# Substitutions in a minibinder against a Flavobacteriales Rieske protein

The starting design was a helical minibinder of 66 residues. Its second and third helices lay against a loop-rich surface of the target, a Rieske domain-containing protein from unclassified Flavobacteriales. All structures were modeled, and every effect on binding is a prediction rather than a measurement.

Target sequence: MKKLLKNIIIFFVITTITSCSDEDNFPNIYVNEIIPITMPEYNNIYNNPWGYEYINAGLGGIIIVNDGFSEGAFIAYERACTHEKNSECILSGESINSSILNCNCCGSKFMIFDGSVNEGPANQALKRYYATMSGGMLYITN

Starting design: MSERELRRIRRRLRKLFRKFKRRAGGRLSKREIKFLIYEEIYYEYKKEGKFSAEEFQQIMRLLAKI

Here is the predicted structure of the unmutated complex.
């Protein structure tokens, strides 16, 4: 009885210490962007399922993707690699039609469709922001 | 992919859509059904080597139109 309770307390204390010592492994930058997505400069994404563009927001940038699973919807990914977690190591597609995003530092590969890791060393999917359409504007928030 | 291959894939994607829709009994959205299809095709691409990256991209663009 006391040994079991002692083990439970030690486990709980270890979990609490880990929680208390947990630092943000991925910097969380405030994002509140309004994108006039219907304007001509966004033609590559507005009219093209799985098309994407970059904007200068968040930690390393934001990737705006036309969500080909849901007509008229968009996905917003944090452009910083989930392995490197800094503003210098960011994802890019090799061409406008690419479905693979590559980290310029560690070479991790991510799928544009859901942000999942296609090839490591990254082992966490891309960070997302909320992306909501209203009145021809795309609102990207966290 | 050739036009004939694209027509074959499109038919397969529609068949998969109907299958998952039936199994869900109306509980899944169109988006959720397309995501299940994507997971199956991704497995074939990544684990079975059935498609090139370019072919996989073409399939995903076809799926967007289903």
């Amino acid at each position: 009885m006391k040994k079991l309770l002692k083990n439970i307390i030690i486990f709980f204390v270890i979990t609490t210490i880990t929680s208390c010592s947990d630092e943000d492994n991925f910097p969380n930058i405030y994002v509140n962007e309004i994108i006039p997505i219907t304007m001509p400069e966004y033609n590559n994404i507005y009219n093209n399922p799985w098309g994407y563009e970059y904007i200068n927001a968040g930690l390393g940038g934001i990737i705006i993707v036309n969500d080909g699973f849901s007509e008229g919807a968009f996905i917003a990914y944090e452009r910083a690699c989930t392995h490197e977690k800094n503003s210098e190591c960011i994802l890019s597609g090799e061409s406008i039609n690419s479905s693979i995003l590559n980290c310029n530092c560690c070479g991790s590969k991510f799928m544009i469709f859901d942000g999942s890791v296609n090839e490591g060393p990254a082992n966490q999917a891309l960070k997302r922001y909320y992306a909501t359409m209203s009145g021809g504007m795309l609102y990207i928030t966290n | 992919m050739s036009e004939r291959e694209l027509r074959r894939i499109r038919r397969r994607l529609r068949k998969l859509f109907r299958k998952f829709k039936r199994r869900a009994g109306g509980r899944l959205s169109k988006r959720e059904i397309k995501f299940l299809i994507y997971e199956e095709i991704y497995y074939e691409y990544k684990k079975e080597g059935k498609f090139s990256a370019e072919e996989f991209q073409q399939i995903m663009r076809l799926l967007a139109k289903i």

From helix 2, binder Arg31, Lys34, Phe35 and Tyr38 gathered around target Phe69, while Tyr42 and Lys46 reached target Asn118. From helix 3, binder Phe56 and Met60 covered target Phe113, Gln57 and Arg61 hydrogen-bonded to target loops, and Ala64 rested against target Pro49 and Gly68. This design was the first lead.

## Asn31 and His61

The first mutant carried asparagine in place of Arg31 and histidine in place of Arg61. Arg31 had formed a salt bridge with target Asp67, and Arg61 had hydrogen-bonded to target Asn48 and Pro49. Predicted affinity was far lower, and the starting design was retained. No reliable binding arrangement emerged, so the contacts could not show which substitution was responsible.

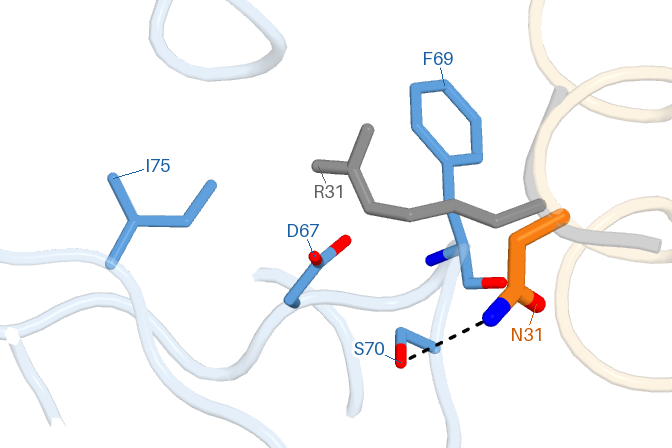
Asparagine in place of Arg31 near target Asp67, Phe69 and Ser70, with the old side chain gray, the new one orange and target residues blue. The close-ups each come from a single predicted structure, whose polar contacts are dashed; the text follows the consensus of the predictions, so the two can differ.

## Lys35 and Asp54

Lysine was introduced in place of Phe35, which had touched target Phe69 and Asp114, and aspartate in place of Glu54, which had no lasting contact. The mutant was expected to be a stronger binder and became the current lead. Lys35 still lay against Phe69, Asp54 stayed free, and binder Arg61 lost its bond to target Asn48. A positive charge near acidic Asp114 may have helped, although no salt bridge appeared and neither substitution was tested alone.

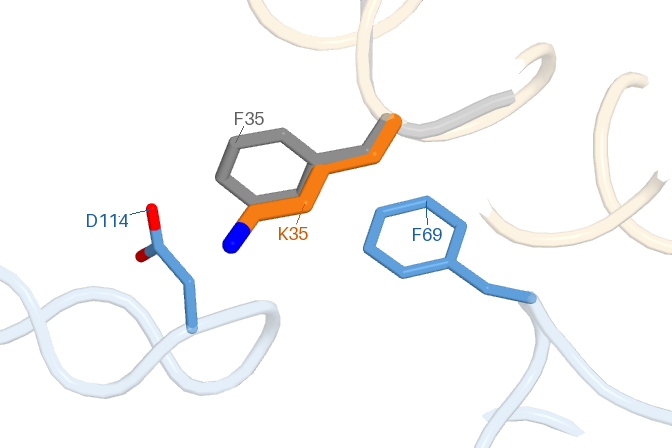
Lysine in place of Phe35, with target Phe69 and Asp114.

## Gln61 and Gly64

This mutant had glutamine in place of Arg61, by now bonded to the backbone of target Asn97, and glycine in place of Ala64, which adjoined target Pro49 and Gly68. The pair was predicted to weaken binding greatly and was dropped. Both new residues only grazed target Pro49 and Trp50, though some contacts formed elsewhere. Glutamine's shorter reach and glycine's tendency to loosen helices were possible causes.

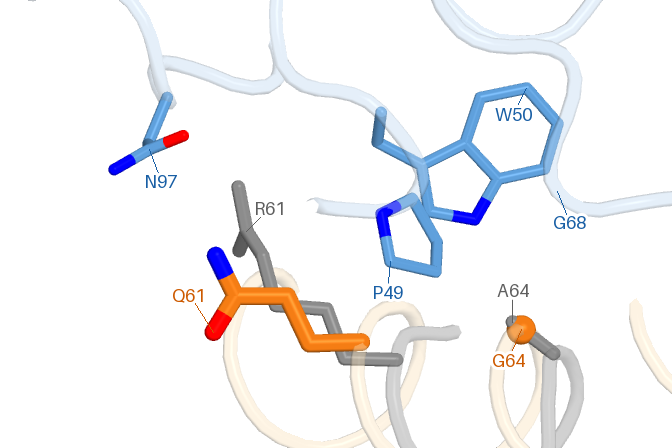
Glutamine in place of Arg61 and glycine in place of Ala64, with target Pro49, Trp50, Gly68 and Asn97.

## Met34 and Phe63

Methionine stood in place of Lys34, which had leaned on target Phe69, and phenylalanine in place of Leu63, which had only brushed that ring. By the model, this mutant was far less likely to bind, and the current lead stood. Its position on the target was uncertain. Crowding of Phe69 or loss of the lysine's charge might have contributed.

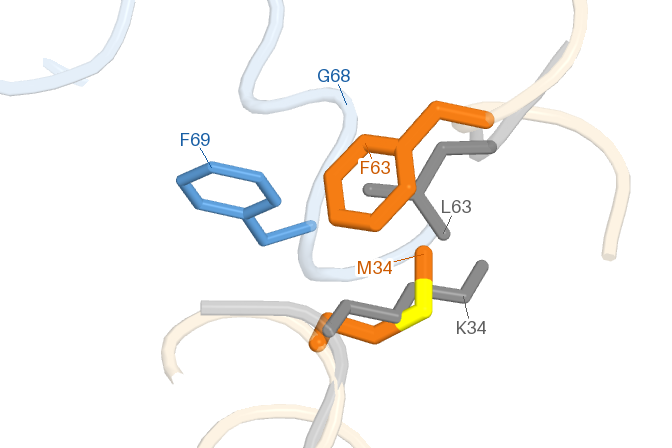
Methionine in place of Lys34 and phenylalanine in place of Leu63, overlaid on the earlier pose beside target Gly68 and Phe69.

## Thr35 and Asp64

Threonine in place of Lys35, a neighbor of target Phe69, was combined with aspartate in place of Ala64, which sat against target Pro49 and Gly68. Predicted affinity fell sharply, and neither was kept. The complex could not be modeled with confidence. A carboxylate plausibly suited the snug alanine site poorly, but threonine, a weak helix former, could also have been at fault.

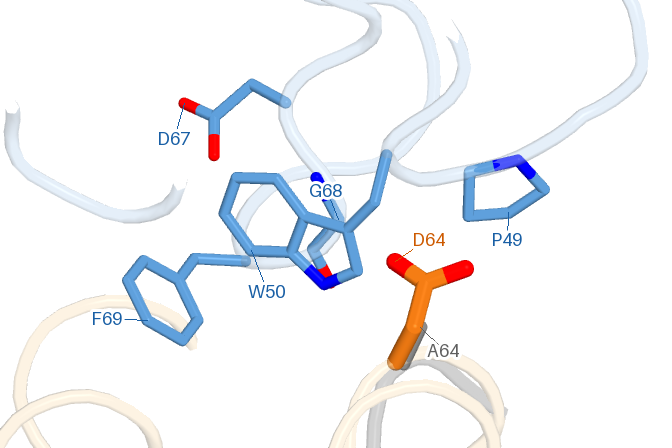
Aspartate in place of Ala64, overlaid on the earlier pose near target Pro49, Trp50, Asp67 and Gly68.

## Asp53

Aspartate was put in place of Ala53, which had made no persistent contact. The substitution was predicted to strengthen binding and joined Lys35 and Asp54 in the current lead. Asp53 only skimmed target Ile100, so the contacts did not explain the gain. An acidic residue near the start of helix 3 may have stabilized that helix.

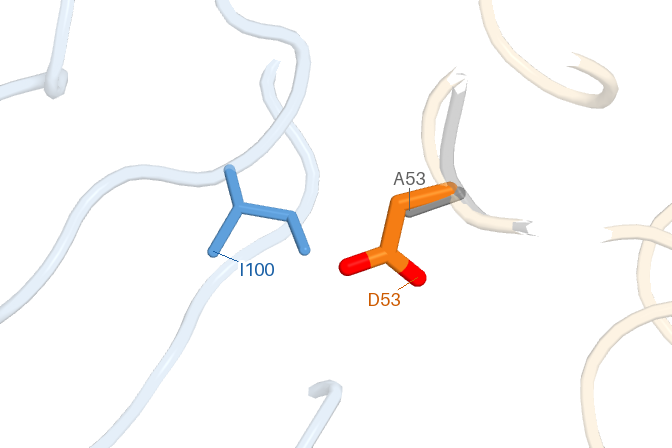
Aspartate in place of Ala53, with target Ile100.

## Met42 and Ser64

The next mutant had methionine in place of Tyr42 and serine in place of Ala64. The tyrosine had touched target Met111 and hydrogen-bonded to target Asn118; the alanine had met target Pro49 and Gly68. It was expected to be a weaker binder and was set aside. Both positions kept their packing, but the bond from position 42 to Asn118 vanished. That loss, or serine's added polarity, may have accounted for the decline.

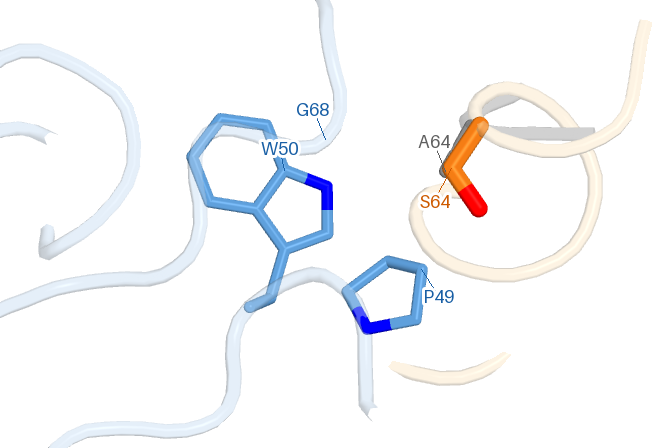
Serine in place of Ala64, with target Pro49, Trp50 and Gly68.

## Met56 and Arg65

Methionine went in place of Phe56, which had rested on target Met111 and Phe113, and arginine in place of Lys65, which had no regular partner. Predicted affinity was higher, making this mutant the current lead. Met56 lightly touched target Ser99 and Phe113, as Arg65 did target Pro49. Binder Tyr45 settled on Met111, and the backbones of binder Asp53 and Gln57 bonded to Ser99, although other contacts lapsed, including binder Tyr38's bond to target Asp114. The flexible methionine may have let its neighbors seat better, but its effect was not separated from that of Arg65.

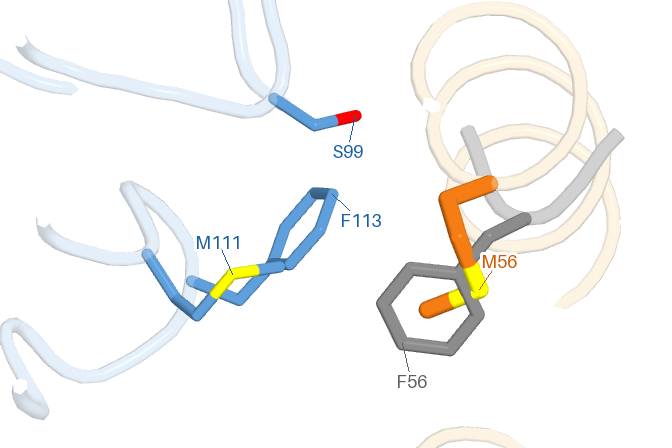
Methionine in place of Phe56, with target Ser99, Met111 and Phe113.

## Leu35 and Ile53

This mutant carried leucine in place of Lys35, which lay on target Phe69, and isoleucine in place of Asp53, whose backbone bonded to target Ser99. Predicted affinity was about the same, so the current lead remained. Leu35 kept the Phe69 contact and Ile53 packed against target Ser99 and Ile100. Losses elsewhere, including binder Tyr45's contact with target Met111, may have offset the new packing.

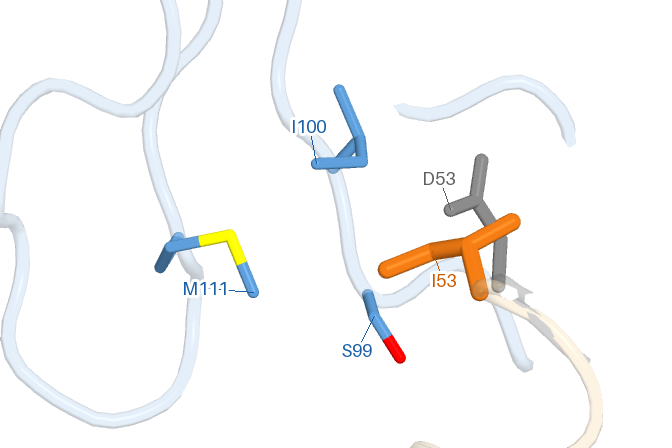
Isoleucine in place of Asp53 near target Ser99, Ile100 and Met111, with the old binder overlaid on the new pose.

## Met31

Methionine was tested alone in place of Arg31, which had paired with target Asp67 while lying near the like-charged target Arg128. The mutant was expected to bind about equally well and was not adopted. Met31 preserved the packing against target Phe69 and Ser70. The salt bridge thus seemed dispensable, perhaps because repulsion from Arg128 disappeared along with it.

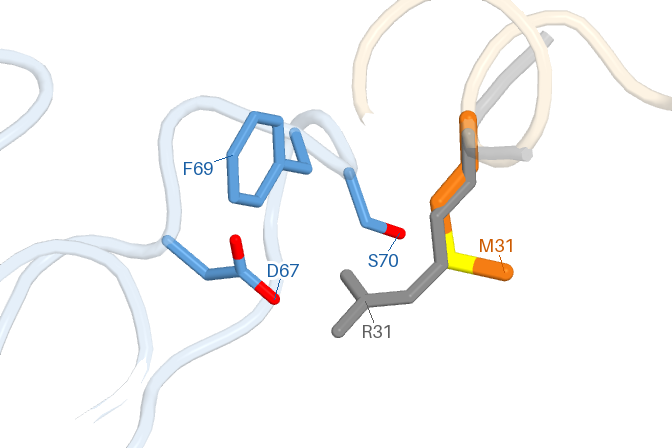
Methionine in place of Arg31, with target Asp67, Phe69 and Ser70.

## Phe45 and Thr46

Phenylalanine in place of Tyr45, which had touched target Met111, accompanied threonine in place of Lys46, which had hydrogen-bonded to the side chain and backbone of target Asn118. The model made this mutant much less likely to bind, and it was discarded. Neither new residue held a contact. Threonine was probably too short to reach Asn118, though the missing tyrosine hydroxyl may also have mattered.

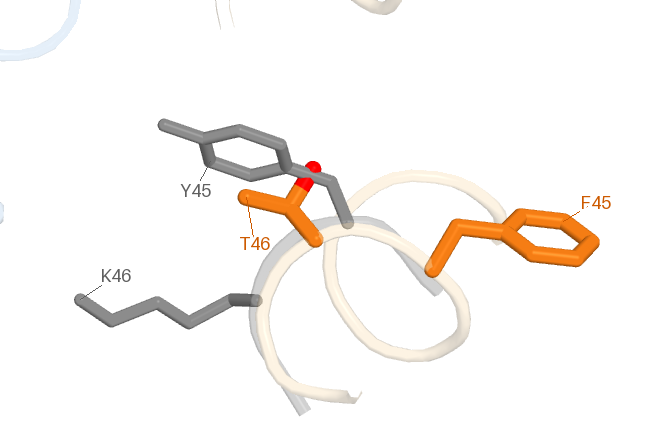
Phenylalanine in place of Tyr45 and threonine in place of Lys46, with the old binder overlaid on the new pose.

## Leu56 and Gly57

Leucine was introduced in place of Met56, which had grazed target Ser99 and Phe113, and glycine in place of Gln57, which had bonded to target Asn97 and Ser99. Predicted binding was essentially unchanged, and the current lead was kept. Leu56 rested on Phe113, and Gly57 retained the Ser99 bond. That bond used the binder's backbone, which may explain why the side chain could be spared.

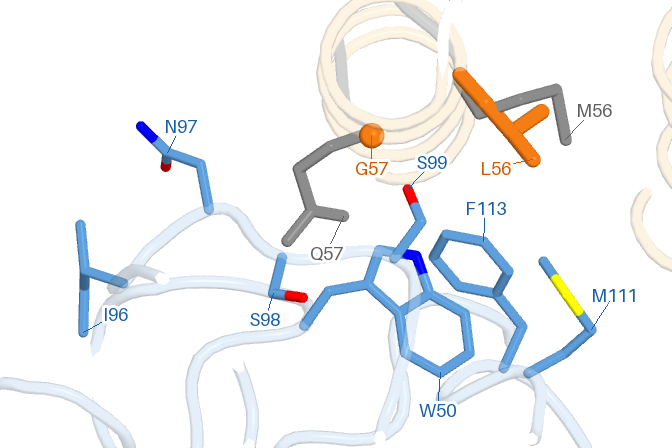
Leucine in place of Met56 and glycine in place of Gln57, with target Asn97, Ser99, Met111 and Phe113.

## Gly57 and Lys61

Glycine in place of Gln57, the partner of target Asn97 and Ser99, was now paired with lysine in place of Arg61, which bonded to target Asn48, Pro49 and Asn97. Modeled affinity stayed level, and neither was carried forward. Gly57 made only faint contacts, while Lys61 bonded to the Pro49 backbone and lay against Asn97. Another long, positive side chain could apparently stand in for arginine.

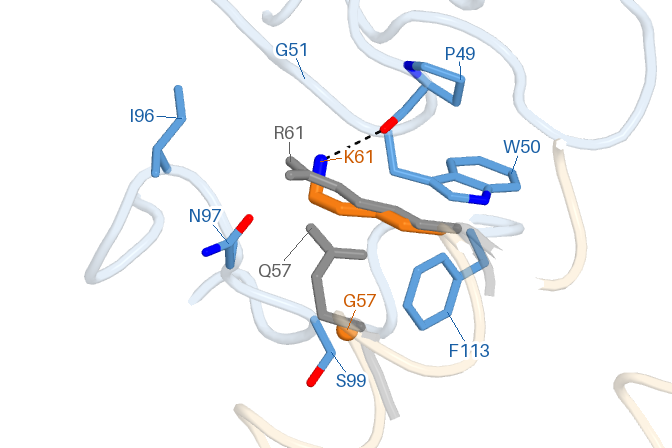
Glycine in place of Gln57 and lysine in place of Arg61, with target Pro49, Trp50, Asn97 and Ser99.

## Arg34

Arginine went in place of Lys34, which had flanked target Phe69. By the model, the mutant was about as likely to bind as the current lead, which stayed. Arg34 kept the packing and added a hydrogen bond to the Phe69 backbone, while binder Gln57 traded its bond to target Asn97 for one to target Trp50. Such surface bonds compete with water and may have added little.

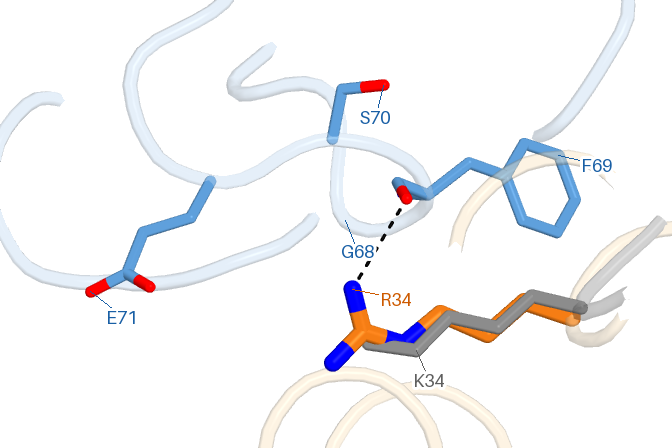
Arginine in place of Lys34, with target Gly68, Phe69, Ser70 and Glu71.

## Lys38 and Lys56

Lysine was put in place of both Tyr38 and Met56. The tyrosine had spanned target Phe69, Phe113 and Asp114, and the methionine had brushed target Ser99 and Phe113. The mutant was expected to be a far weaker binder and was rejected. The binder shifted, Lys38 touched only Phe69, Lys56 made glancing contacts, and binder Arg31 and Lys34 left Phe69. Losing the ring and bringing charge to a nonpolar patch were the likely causes.

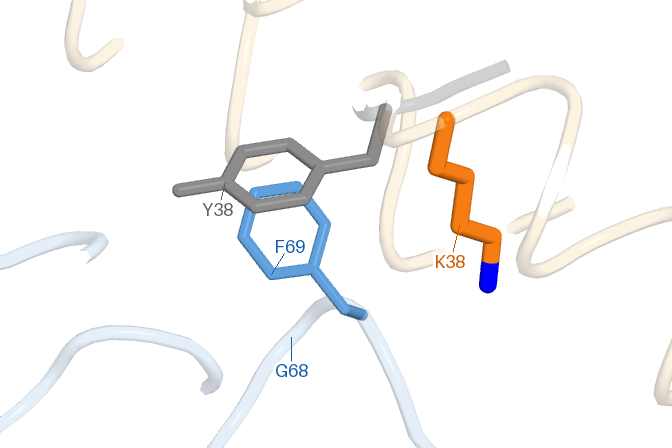
Lysine in place of Tyr38 near target Gly68 and Phe69, with the old binder overlaid on the new pose.

## Phe53 and Phe60

Phenylalanine stood in place of both Asp53, whose backbone bonded to target Ser99, and Met60, which nestled among target Trp50, Phe69 and Phe113. Predicted affinity was much lower, leaving the current lead in place. No dependable pose was found. Since position 53 had accepted isoleucine, a rigid ring crowding the site at 60 seemed the likelier cause, though it was not isolated.

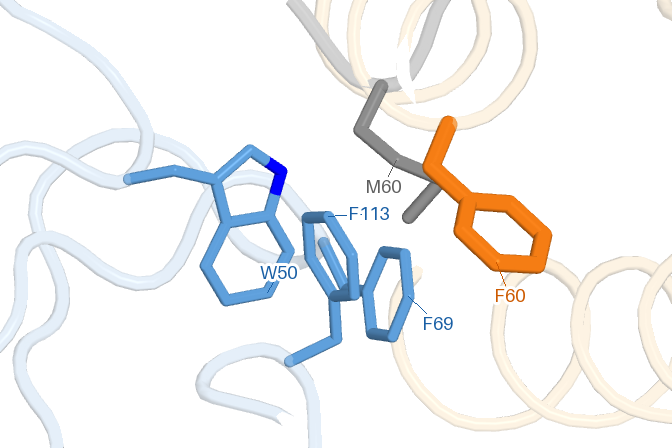
Phenylalanine in place of Met60, with target Trp50, Phe69 and Phe113.

## Arg34 and Lys61

Arginine in place of Lys34, beside target Phe69, was combined with lysine in place of Arg61, the partner of target Asn48, Pro49 and Asn97. The pair was predicted to leave binding much as it was and was not retained. Arg34 and binder Lys30 formed salt bridges with target Glu71, and Lys61 bonded to Asn48 and Pro49. The added charge pairs brought no evident benefit, possibly because water screened them.

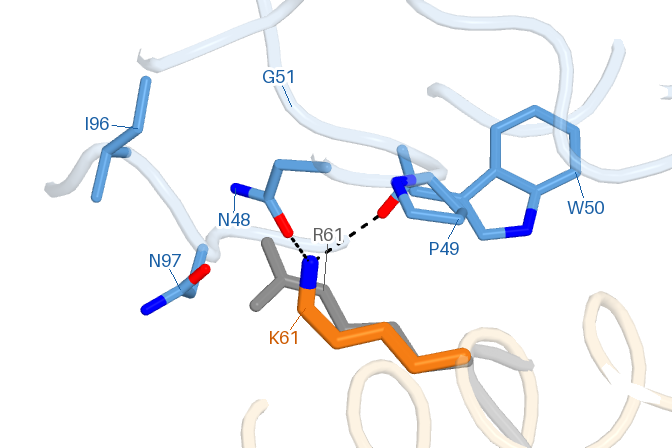
Lysine in place of Arg61, with target Asn48, Pro49, Trp50 and Asn97.

## The final design and what the predictions favored

The best design was the mutant that introduced Met56 and Arg65, which also carried Lys35, Asp53 and Asp54. Its predicted affinity was far higher than that of the starting design, and its interface was modeled with confidence.

Final design: MSERELRRIRRRLRKLFRKFKRRAGGRLSKREIKKLIYEEIYYEYKKEGKFSDDEMQQIMRLLARI

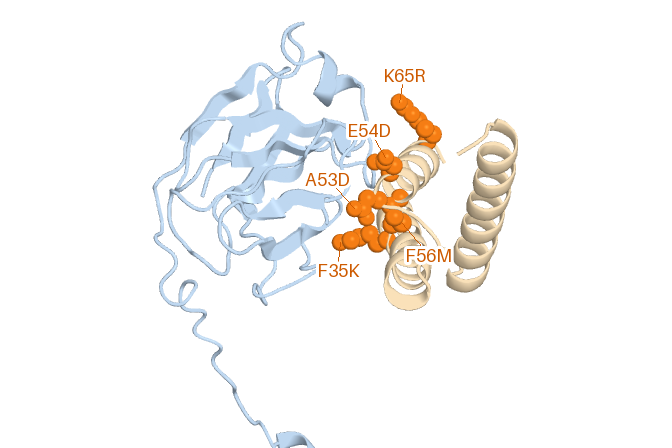
The final complex, with the target pale blue, the binder pale orange and side chains that differ from the start as orange spheres.

The predictions favored nonpolar cover for target Phe69, Phe113 and Trp50, centered on an aromatic residue at binder position 38 and a flexible methionine at 60. Binder Tyr42, Tyr45 and the long Lys46 held target Met111 and Asn118 at one edge. At the other, the favored residues were arginine or lysine at 61 and a small alanine at 64, beside target Pro49. Most of these preferences were inferred from paired substitutions.

Elsewhere on the binder, aspartate was preferred to alanine at 53, and methionine or leucine served at 56. Around target Phe69, the model accepted arginine or methionine at 31, lysine or arginine at 34, and lysine or leucine at 35. Extra peripheral salt bridges and hydrogen bonds offered little. The predictions argued against mutants that put charge at 38 and 56, a bulky ring at 60 or 63, shorter side chains at 42, 46 or 61, or glycine or a polar residue at 64.